Designing a minibinder against a Niabella DUF2116 family Zn-ribbon protein

A tyrosine on one of the target's strands gives this site its character, offering both a ring to lean on and a hydrogen-bonding partner, amid hydrophobic side chains fringed by lysines and arginines. The target is a DUF2116 family Zn-ribbon domain-containing protein from Niabella, or possibly one domain of it.

Target sequence: MYAENQLNMPTPPSSPKKCLFCHKPVKGRSDKKFCDDYCRNNYNNAQKGNATNLIRNVNNALRKNRQLLSGHLKEGDKNIKIQRSKLQSAGFQFKYSTNQYRTKDGRTYFFCYDFGYLLLENEWVLVVRK

Starting binder: QTREEYIAEGERLIRRARRILAAGEADEDLLNALYAINFRLEMNGVDPEEIRALAEAIIAVRDRNRREARRRQQ

Predicted complex (target, then binder):
């Protein structure tokens, strides 16, 4: 949810400015963003909750990505090849990784912690462990 | 696990790659194993140029075999 000021409230005398939390008109100075302390406190608490949720969601996606990679690579195996669509249908999110490593031959591995992958031809993915 | 274990694995894969190439064959599982050990060796401060060269040779054989298979289907 985007709870930013509608942007559009520098000091135009003809436009009513609105409380960022309750959206009711706000009277007073042009920099006043909230009706009262109640609205300000609730807005700030919601922003803290939103930021915490974003961090949690990325961490959960990385954890799920690692679990999916590690689930395909059995104990003792050094690597395994699987189809990209199989990872994607299981909920793997290719946009999230913790780091990359590019080998001298120009191949780039993407890691979710200690498990990673290399994109191959024909939508294959090589799964590896560090 | 250890740098020495990765070096020993690399040597085994080099021998396997040489045998396959001497037979004029390509092996996708072997190619992927070479990719994986190269990454591990590089991350452990070892630059295994021969492994990269063998991977390129396997790719060349694979690509040649693919071209020949396409001609036979025509």
């Amino acid at each position: 949810m985007y709870a930013e000021n509608q942007l559009n409230m520098p000091t135009p005398p003809s436009s009513p400015k609105k409380c960022l939390f309750c959206h009711k008109p706000v009277k007073g100075r042009s920099d006043k963003k909230f009706c009262d302390d109640y609205c300000r406190n609730n807005y700030n608490n919601a922003q803290k909750g939103n930021a915490t949720n974003l961090i949690r969601n990325v961490n959960n996606a990385l954890r799920k990505n690692r679990q999916l990679l590690s689930g395909h690579l059995k104990e003792g195996d050094k690597n395994i090849k699987i189809q990209r669509s199989k990872l994607q249908s299981a909920g793997f999110q290719f946009k999230y990784s913790t780091n990359q490593y590019r080998t001298k031959d120009g191949r780039t591995y993407f890691f979710c912690y200690d498990f990673g992958y290399l994109l191959l031809e024909n939508e294959w993915v090589l799964v590896v462990r560090k | 696990q250890t740098r020495e274990e990765y070096i020993a694995e690399g040597e085994r894969l080099i021998r396997r790659a040489r045998r396959i190439l001497a037979a004029g064959e390509a092996d996708e599982d072997l190619l992927n194993a070479l990719y994986a050990i190269n990454f591990r060796l590089e991350m452990n401060g070892v630059d295994p140029e021969e492994i990269r060269a063998l991977a390129e040779a396997i790719i060349a054989v694979r690509d040649r075999n693919r071209r020949e298979a396409r001609r036979r289907q025509q």

Nothing here comes from a binding experiment; structures and outcomes are all predictions.

That tyrosine is Y101, and the 74-residue binder meets it with E42 and M43 of helix 2. The same helix lays Y35 and F39 across the target's strands, while helix 3 reaches target K104, D105 and E121. Residues numbered 78 and above always belong to the target. Each round is compared with the reference, the best design so far, which is initially the starting binder.

1. A33P+F39Y ranks far worse than the start. The binder cannot be placed with confidence, so there are no new contacts to read. Proline may disrupt helix 2, and the added hydroxyl may fit poorly where F39 lay against target Y109, F111, V128 and K130. Either swap could be responsible.

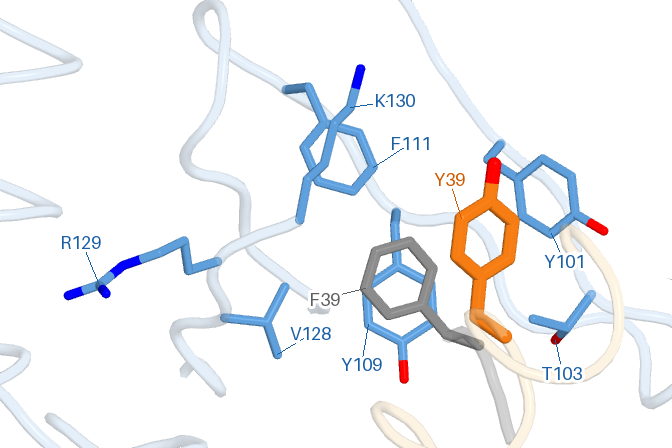
F39Y is overlaid on the earlier pose near target Y109, F111 and V128, with the old side chain gray, the new one orange and target residues blue. Here and below, any dashes link polar atoms that lie close in one sampled model; the description keeps to bonds found in a majority of the models.

2. A33N+R66L leaves the ranking about where it was. On helix 2, asparagine turns a glancing contact with target N79 into a hydrogen bond. On helix 3, leucine gives up the salt bridge to target E121, and binder F39 also slips off K130. Gain and loss may cancel, or each may matter little.

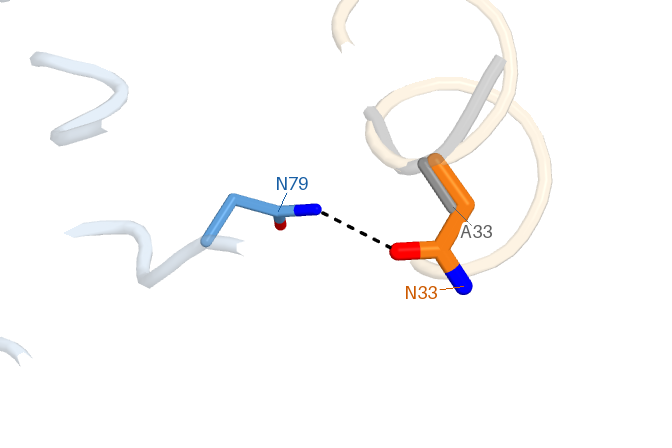
A33N is shown beside target N79.

3. A33E+F39L ranks better and becomes the reference. E33 only grazes target N79, as alanine did. L39 keeps Y109, F111 and V128, leaves K130 and reaches Y101 and T103, while binder M43 picks up F111. The contact changes center on the leucine, suggesting that a smaller hydrophobic side chain settles more comfortably among these rings.

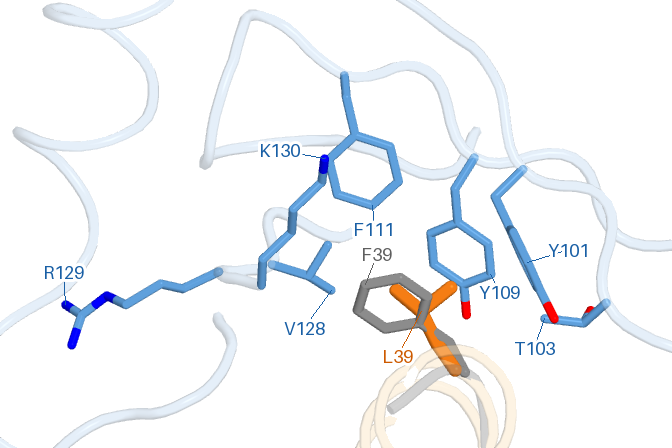
F39L is shown among target Y101, T103, Y109, F111 and V128.

4. N32R+Y35K is a far poorer predicted binder. R32 retains target L126, and both it and binder E33 gain hydrogen bonds to N79. K35 keeps the backbone hydrogen bond to Y109 but loses tyrosine's contact with L120 and its hydrogen bond to R107, putting like charges together instead. Binder L39 also loses F111. Either new positive charge could be unwelcome on this basic surface.

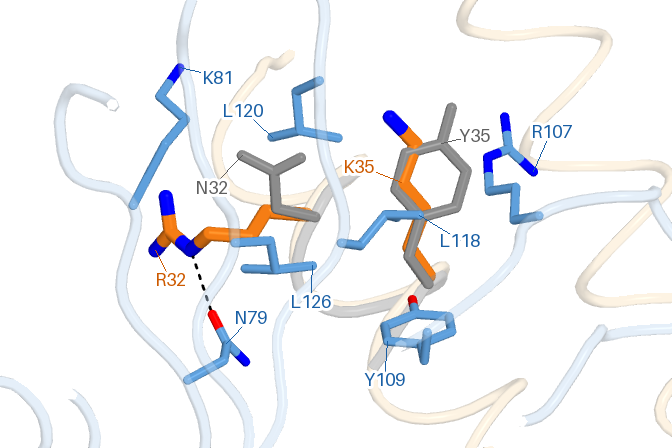
N32R+Y35K appears with target N79, R107, Y109, L120 and L126.

5. For Q1E+E42Y, the predicted effect is strongly negative, and no reliable complex emerges. In the reference, the N-terminal Q1 rests on target K78, while E42 nestles against T103 and hydrogen-bonds to Y101 and the K104 backbone. A bulky tyrosine probably cannot reproduce that carboxylate's arrangement.

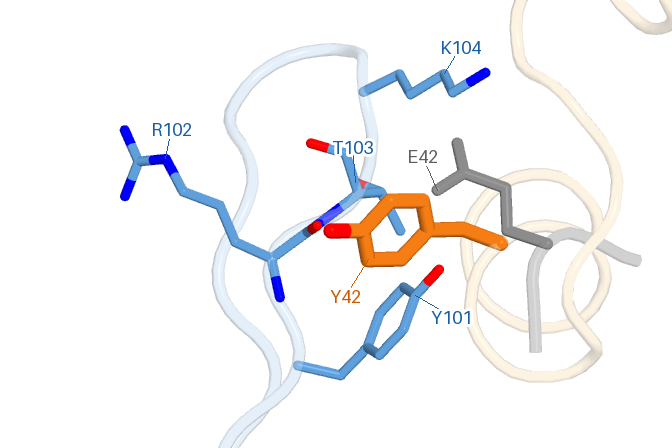
E42Y is overlaid on the earlier pose beside target Y101, T103 and K104.

6. Q1M+R52Y ranks far worse. Methionine still lies against target K78. On helix 3, Y52 keeps contact with target K104 and D105, removes a like-charge pairing and adds a hydrogen bond to the K104 backbone, so the local changes do not explain the result. The cost may lie elsewhere, since binder L39 loses T103, and both L39 and M43 lose F111.

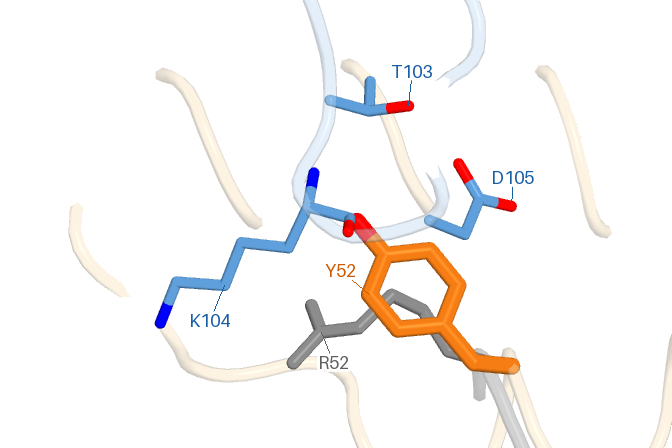
R52Y is shown with target T103, K104 and D105.

7. R40N+E42D gives a much poorer predicted binder, with no dependable placement. Both swaps shorten helix 2 side chains that reach the target's main chain, R40 at K78 and R129, and E42 at K104. Aspartate preserves the charge, so reach may matter at 42, although the loss of R40 clouds that reading.

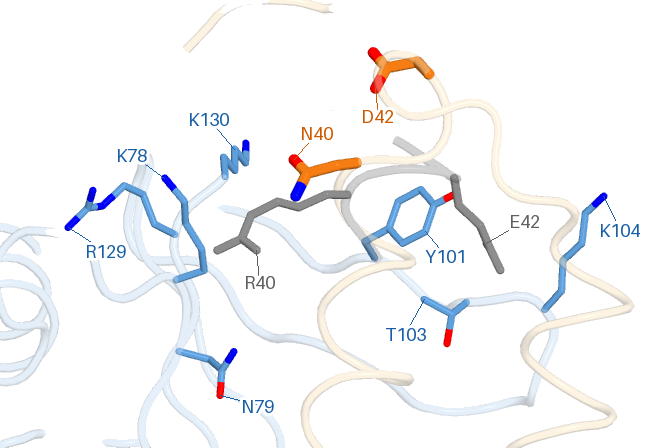
R40N+E42D is overlaid on the earlier pose with target K78, Y101, K104 and R129.

8. With E33R+E42L, the design ranks far worse and its position on the target becomes uncertain. E33 hardly engaged target N79, so suspicion falls on leucine, whose side chain cannot make the hydrogen bonds E42 made to Y101 and K104.

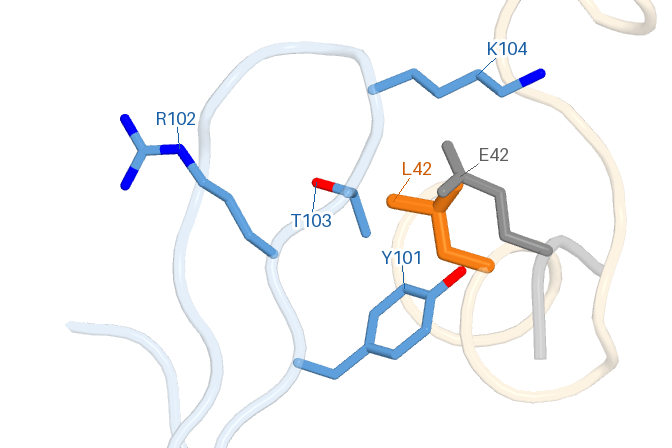
E42L is set on the earlier pose near target Y101, T103 and K104.

9. The predicted effect of L39K+R62M is sharply negative, leaving no trustworthy pose. Lysine would bring a charge into the largely hydrophobic patch around target Y109, F111 and V128, and methionine cannot keep the helix 3 salt bridge to E121. Burying the charge seems the likelier problem.

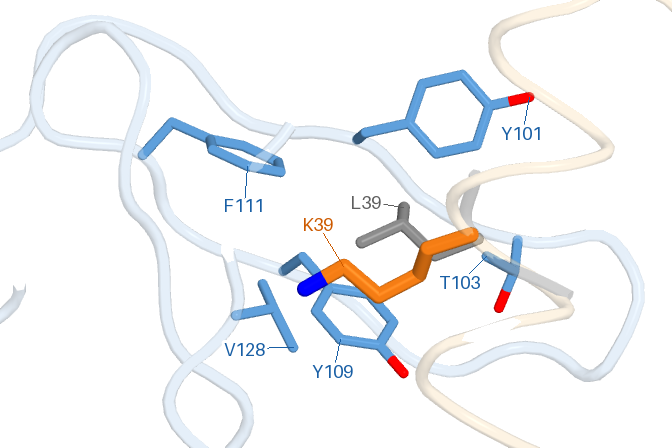
L39K is overlaid on the earlier pose among target Y101, Y109, F111 and V128.

10. E33A+R62K ranks about level with the reference. Position 33 skims target N79 either way, and K62 scarcely reaches E121, so that salt bridge looks dispensable. Restoring alanine at no evident cost also suggests that F39L supplied the gain in round 3.

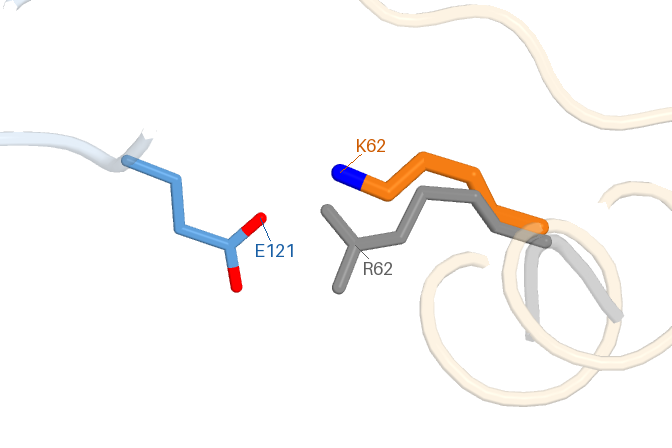
R62K is shown opposite target E121.

11. E9K+R40K has an essentially neutral predicted effect. Position 9, on helix 1, lets go of target K78. K40 also leaves K78, but keeps a hydrogen bond to the R129 backbone and adds another to that of K130. Binder A36 loses N79 and L39 loses F111. This edge of the site seems to accept different hydrogen-bond donors.

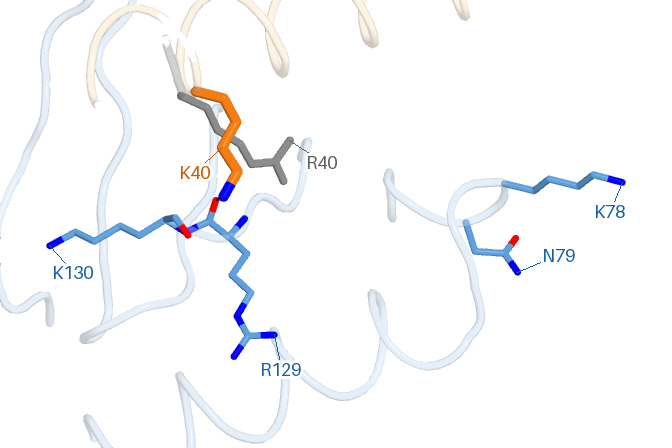
R40K appears with target K78, R129 and K130.

12. Q1E+E42T ranks far worse, and the binder finds no convincing placement. Threonine can form hydrogen bonds, but it is short, uncharged and less suited to a helix. It probably fails to span target Y101 and the K104 backbone, though a contribution from Q1E cannot be excluded.

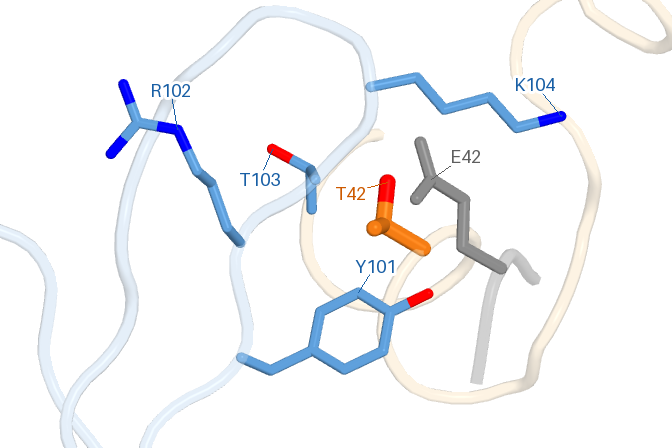
E42T is laid over the earlier pose beside target Y101, T103 and K104.

13. E42Y+D47N is a far poorer predicted binder, and its pose is unresolved. Besides replacing E42, it neutralizes the loop aspartate that formed a salt bridge with target K104. Tyrosine at 42 has now fared badly with different partners, consistent with a need for glutamate there.

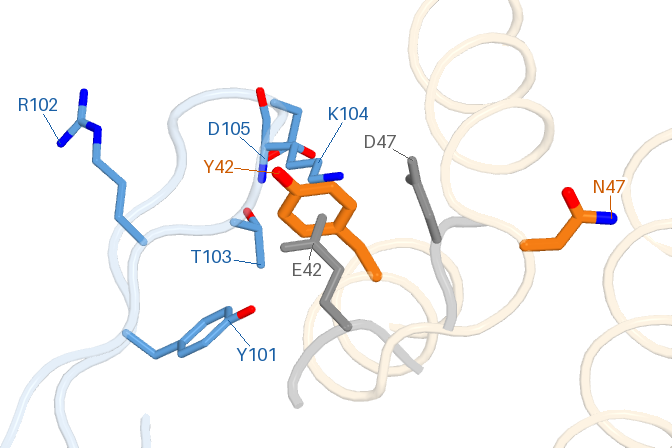
E42Y+D47N is overlaid on the earlier pose with target Y101, T103, K104 and D105.

14. E9Y+Y35K ranks much the same as the reference. Y9 stays against target K78, while K35 again trades the hydrogen bond to R107 for a close like charge. Binder E33 gains a hydrogen bond to N79, and R40 leaves K78. Because lysine at 35 is tolerated here, N32R or the combination becomes the likelier cause in round 4, unless Y9 is compensating.

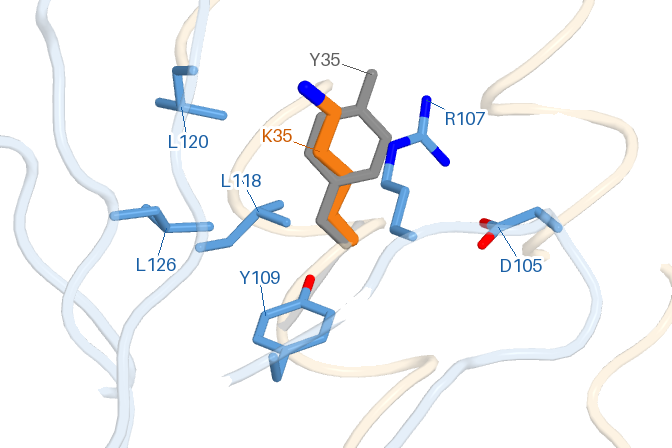
Y35K is shown with target R107, Y109 and L120.

15. Q1E+N38S has a negative predicted effect. E1 gains a salt bridge to target K78, and serine on helix 2 drops only faint contacts with T103 and D105. Elsewhere, binder E33 gains a hydrogen bond to N79, but L39 loses T103, R40 loses its bond to the K78 backbone, and D47 no longer packs against K104. These scattered losses may outweigh the gains, with neither swap singled out.

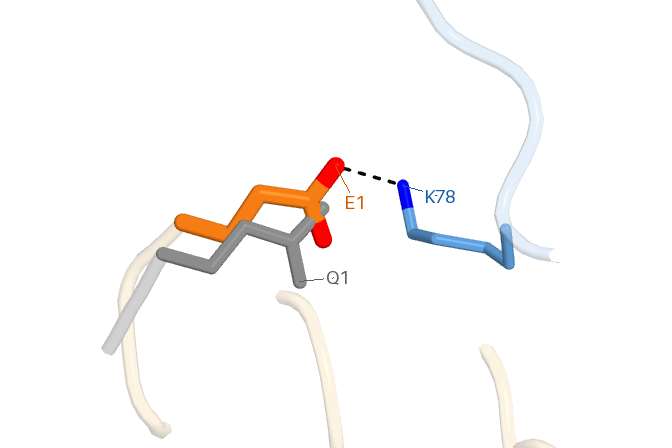
Q1E is shown next to target K78.

16. E42L+R52S ranks far worse, yielding no credible complex. Leucine again removes the carboxylate that engaged target Y101 and K104, and serine is probably too short to lie along K104 and D105 as R52 did. The parallel with round 8 points toward position 42.

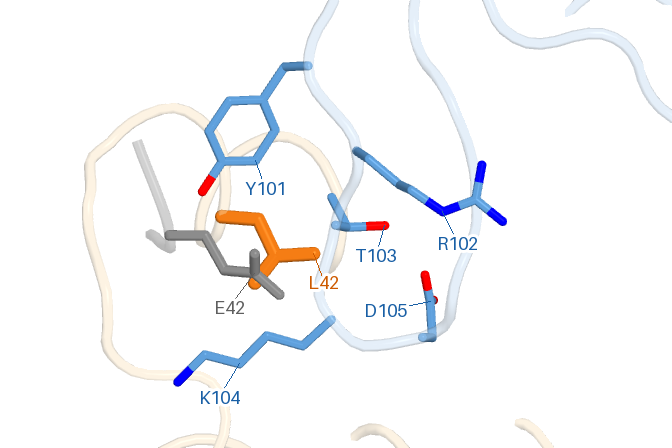
E42L is placed on the earlier pose with target Y101, K104 and D105.

17. Q1M+Y35E makes a much poorer predicted binder. M1 loses target K78, while E35 forms a salt bridge with R107 and a hydrogen bond to Y109, but sits near the acidic D105. The pose shifts: binder D29, N32 and R40 gain contacts with K81, R107 and K130 respectively, while N32 loses L126, A36 loses N79 and L39 loses T103. The new charge pairs apparently do not repay the disturbed packing.

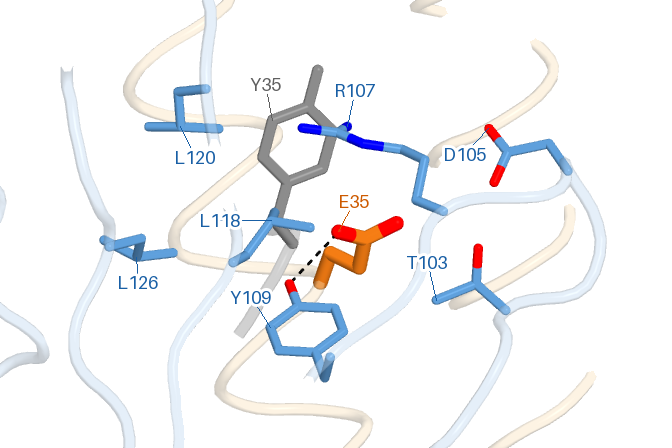
Y35E appears among target T103, D105, R107 and Y109.

18. For L39N+D47T, the predicted effect is strongly negative, and no pose can be trusted. Asparagine puts a polar amide where leucine met target Y101, Y109 and F111, and threonine cannot form the salt bridge to K104. As in round 9, lost hydrophobicity at 39 is a plausible cause, though not an isolated one.

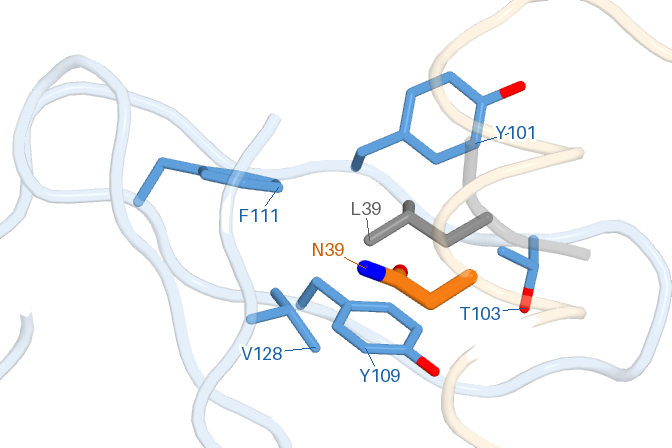
L39N is overlaid on the earlier pose among target Y101, Y109, F111 and V128.

19. A36V+R40H ranks better and is carried forward. Valine keeps alanine's contact with target N79, and histidine retains the hydrogen bond to the R129 backbone while releasing K78. Binder L39 loses F111 and V128, so the contacts do not readily explain the gain. Valine may fill space better, or removing arginine may ease repulsion from the basic surroundings.

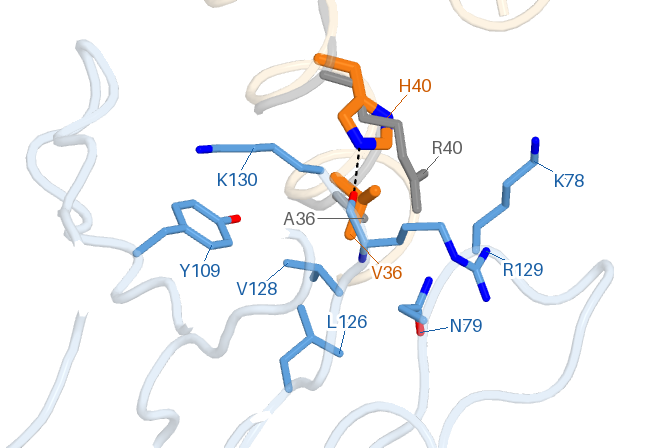
A36V+R40H is shown with target K78, N79, V128 and R129.

The best design overall carries A33E+A36V+F39L+R40H and ranks far better than the start, with a confidently predicted interface.

Final binder: QTREEYIAEGERLIRRARRILAAGEADEDLLNELYVINLHLEMNGVDPEEIRALAEAIIAVRDRNRREARRRQQ

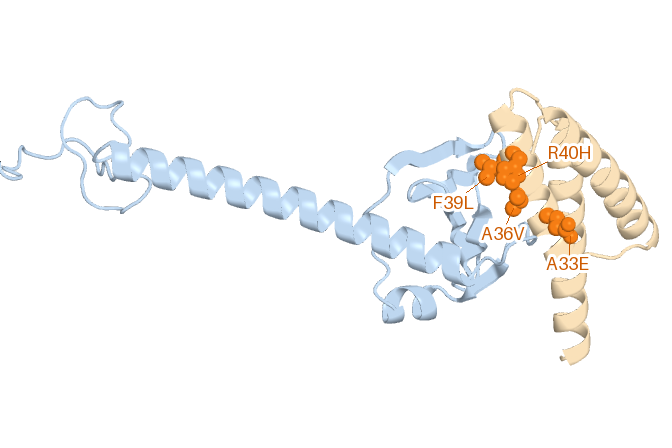
The whole final complex is shown with the target pale blue, the binder pale orange and the side chains that differ from the start as orange spheres.

The predictions favor an interface carried by binder helix 2, above all positions 42 and 39. At 42 they favor glutamate, hydrogen-bonded to target Y101 and the K104 backbone. Every design replacing it, even with aspartate, ranks far worse, though each carries a second swap. At 39 they favor a moderately sized hydrophobic residue, with leucine against target Y101, T103 and Y109. Designs with lysine, asparagine or tyrosine there fare badly.

Around that core, the favored binder pairs V36, against target N79, with H40, bonded to the R129 backbone. It keeps N32 on L126, Y35 on R107, M43 on Y101, and D47 and R52 beside K104. Positions 9, 33, 62 and 66 look more forgiving, proline and arginine at 33 aside, and 35 can take lysine in at least one setting. The predictions argue for caution with arginine at 32 and glutamate at 35, and against adding a hydrogen bond or salt bridge at the expense of the packing between binder L39 and target T103.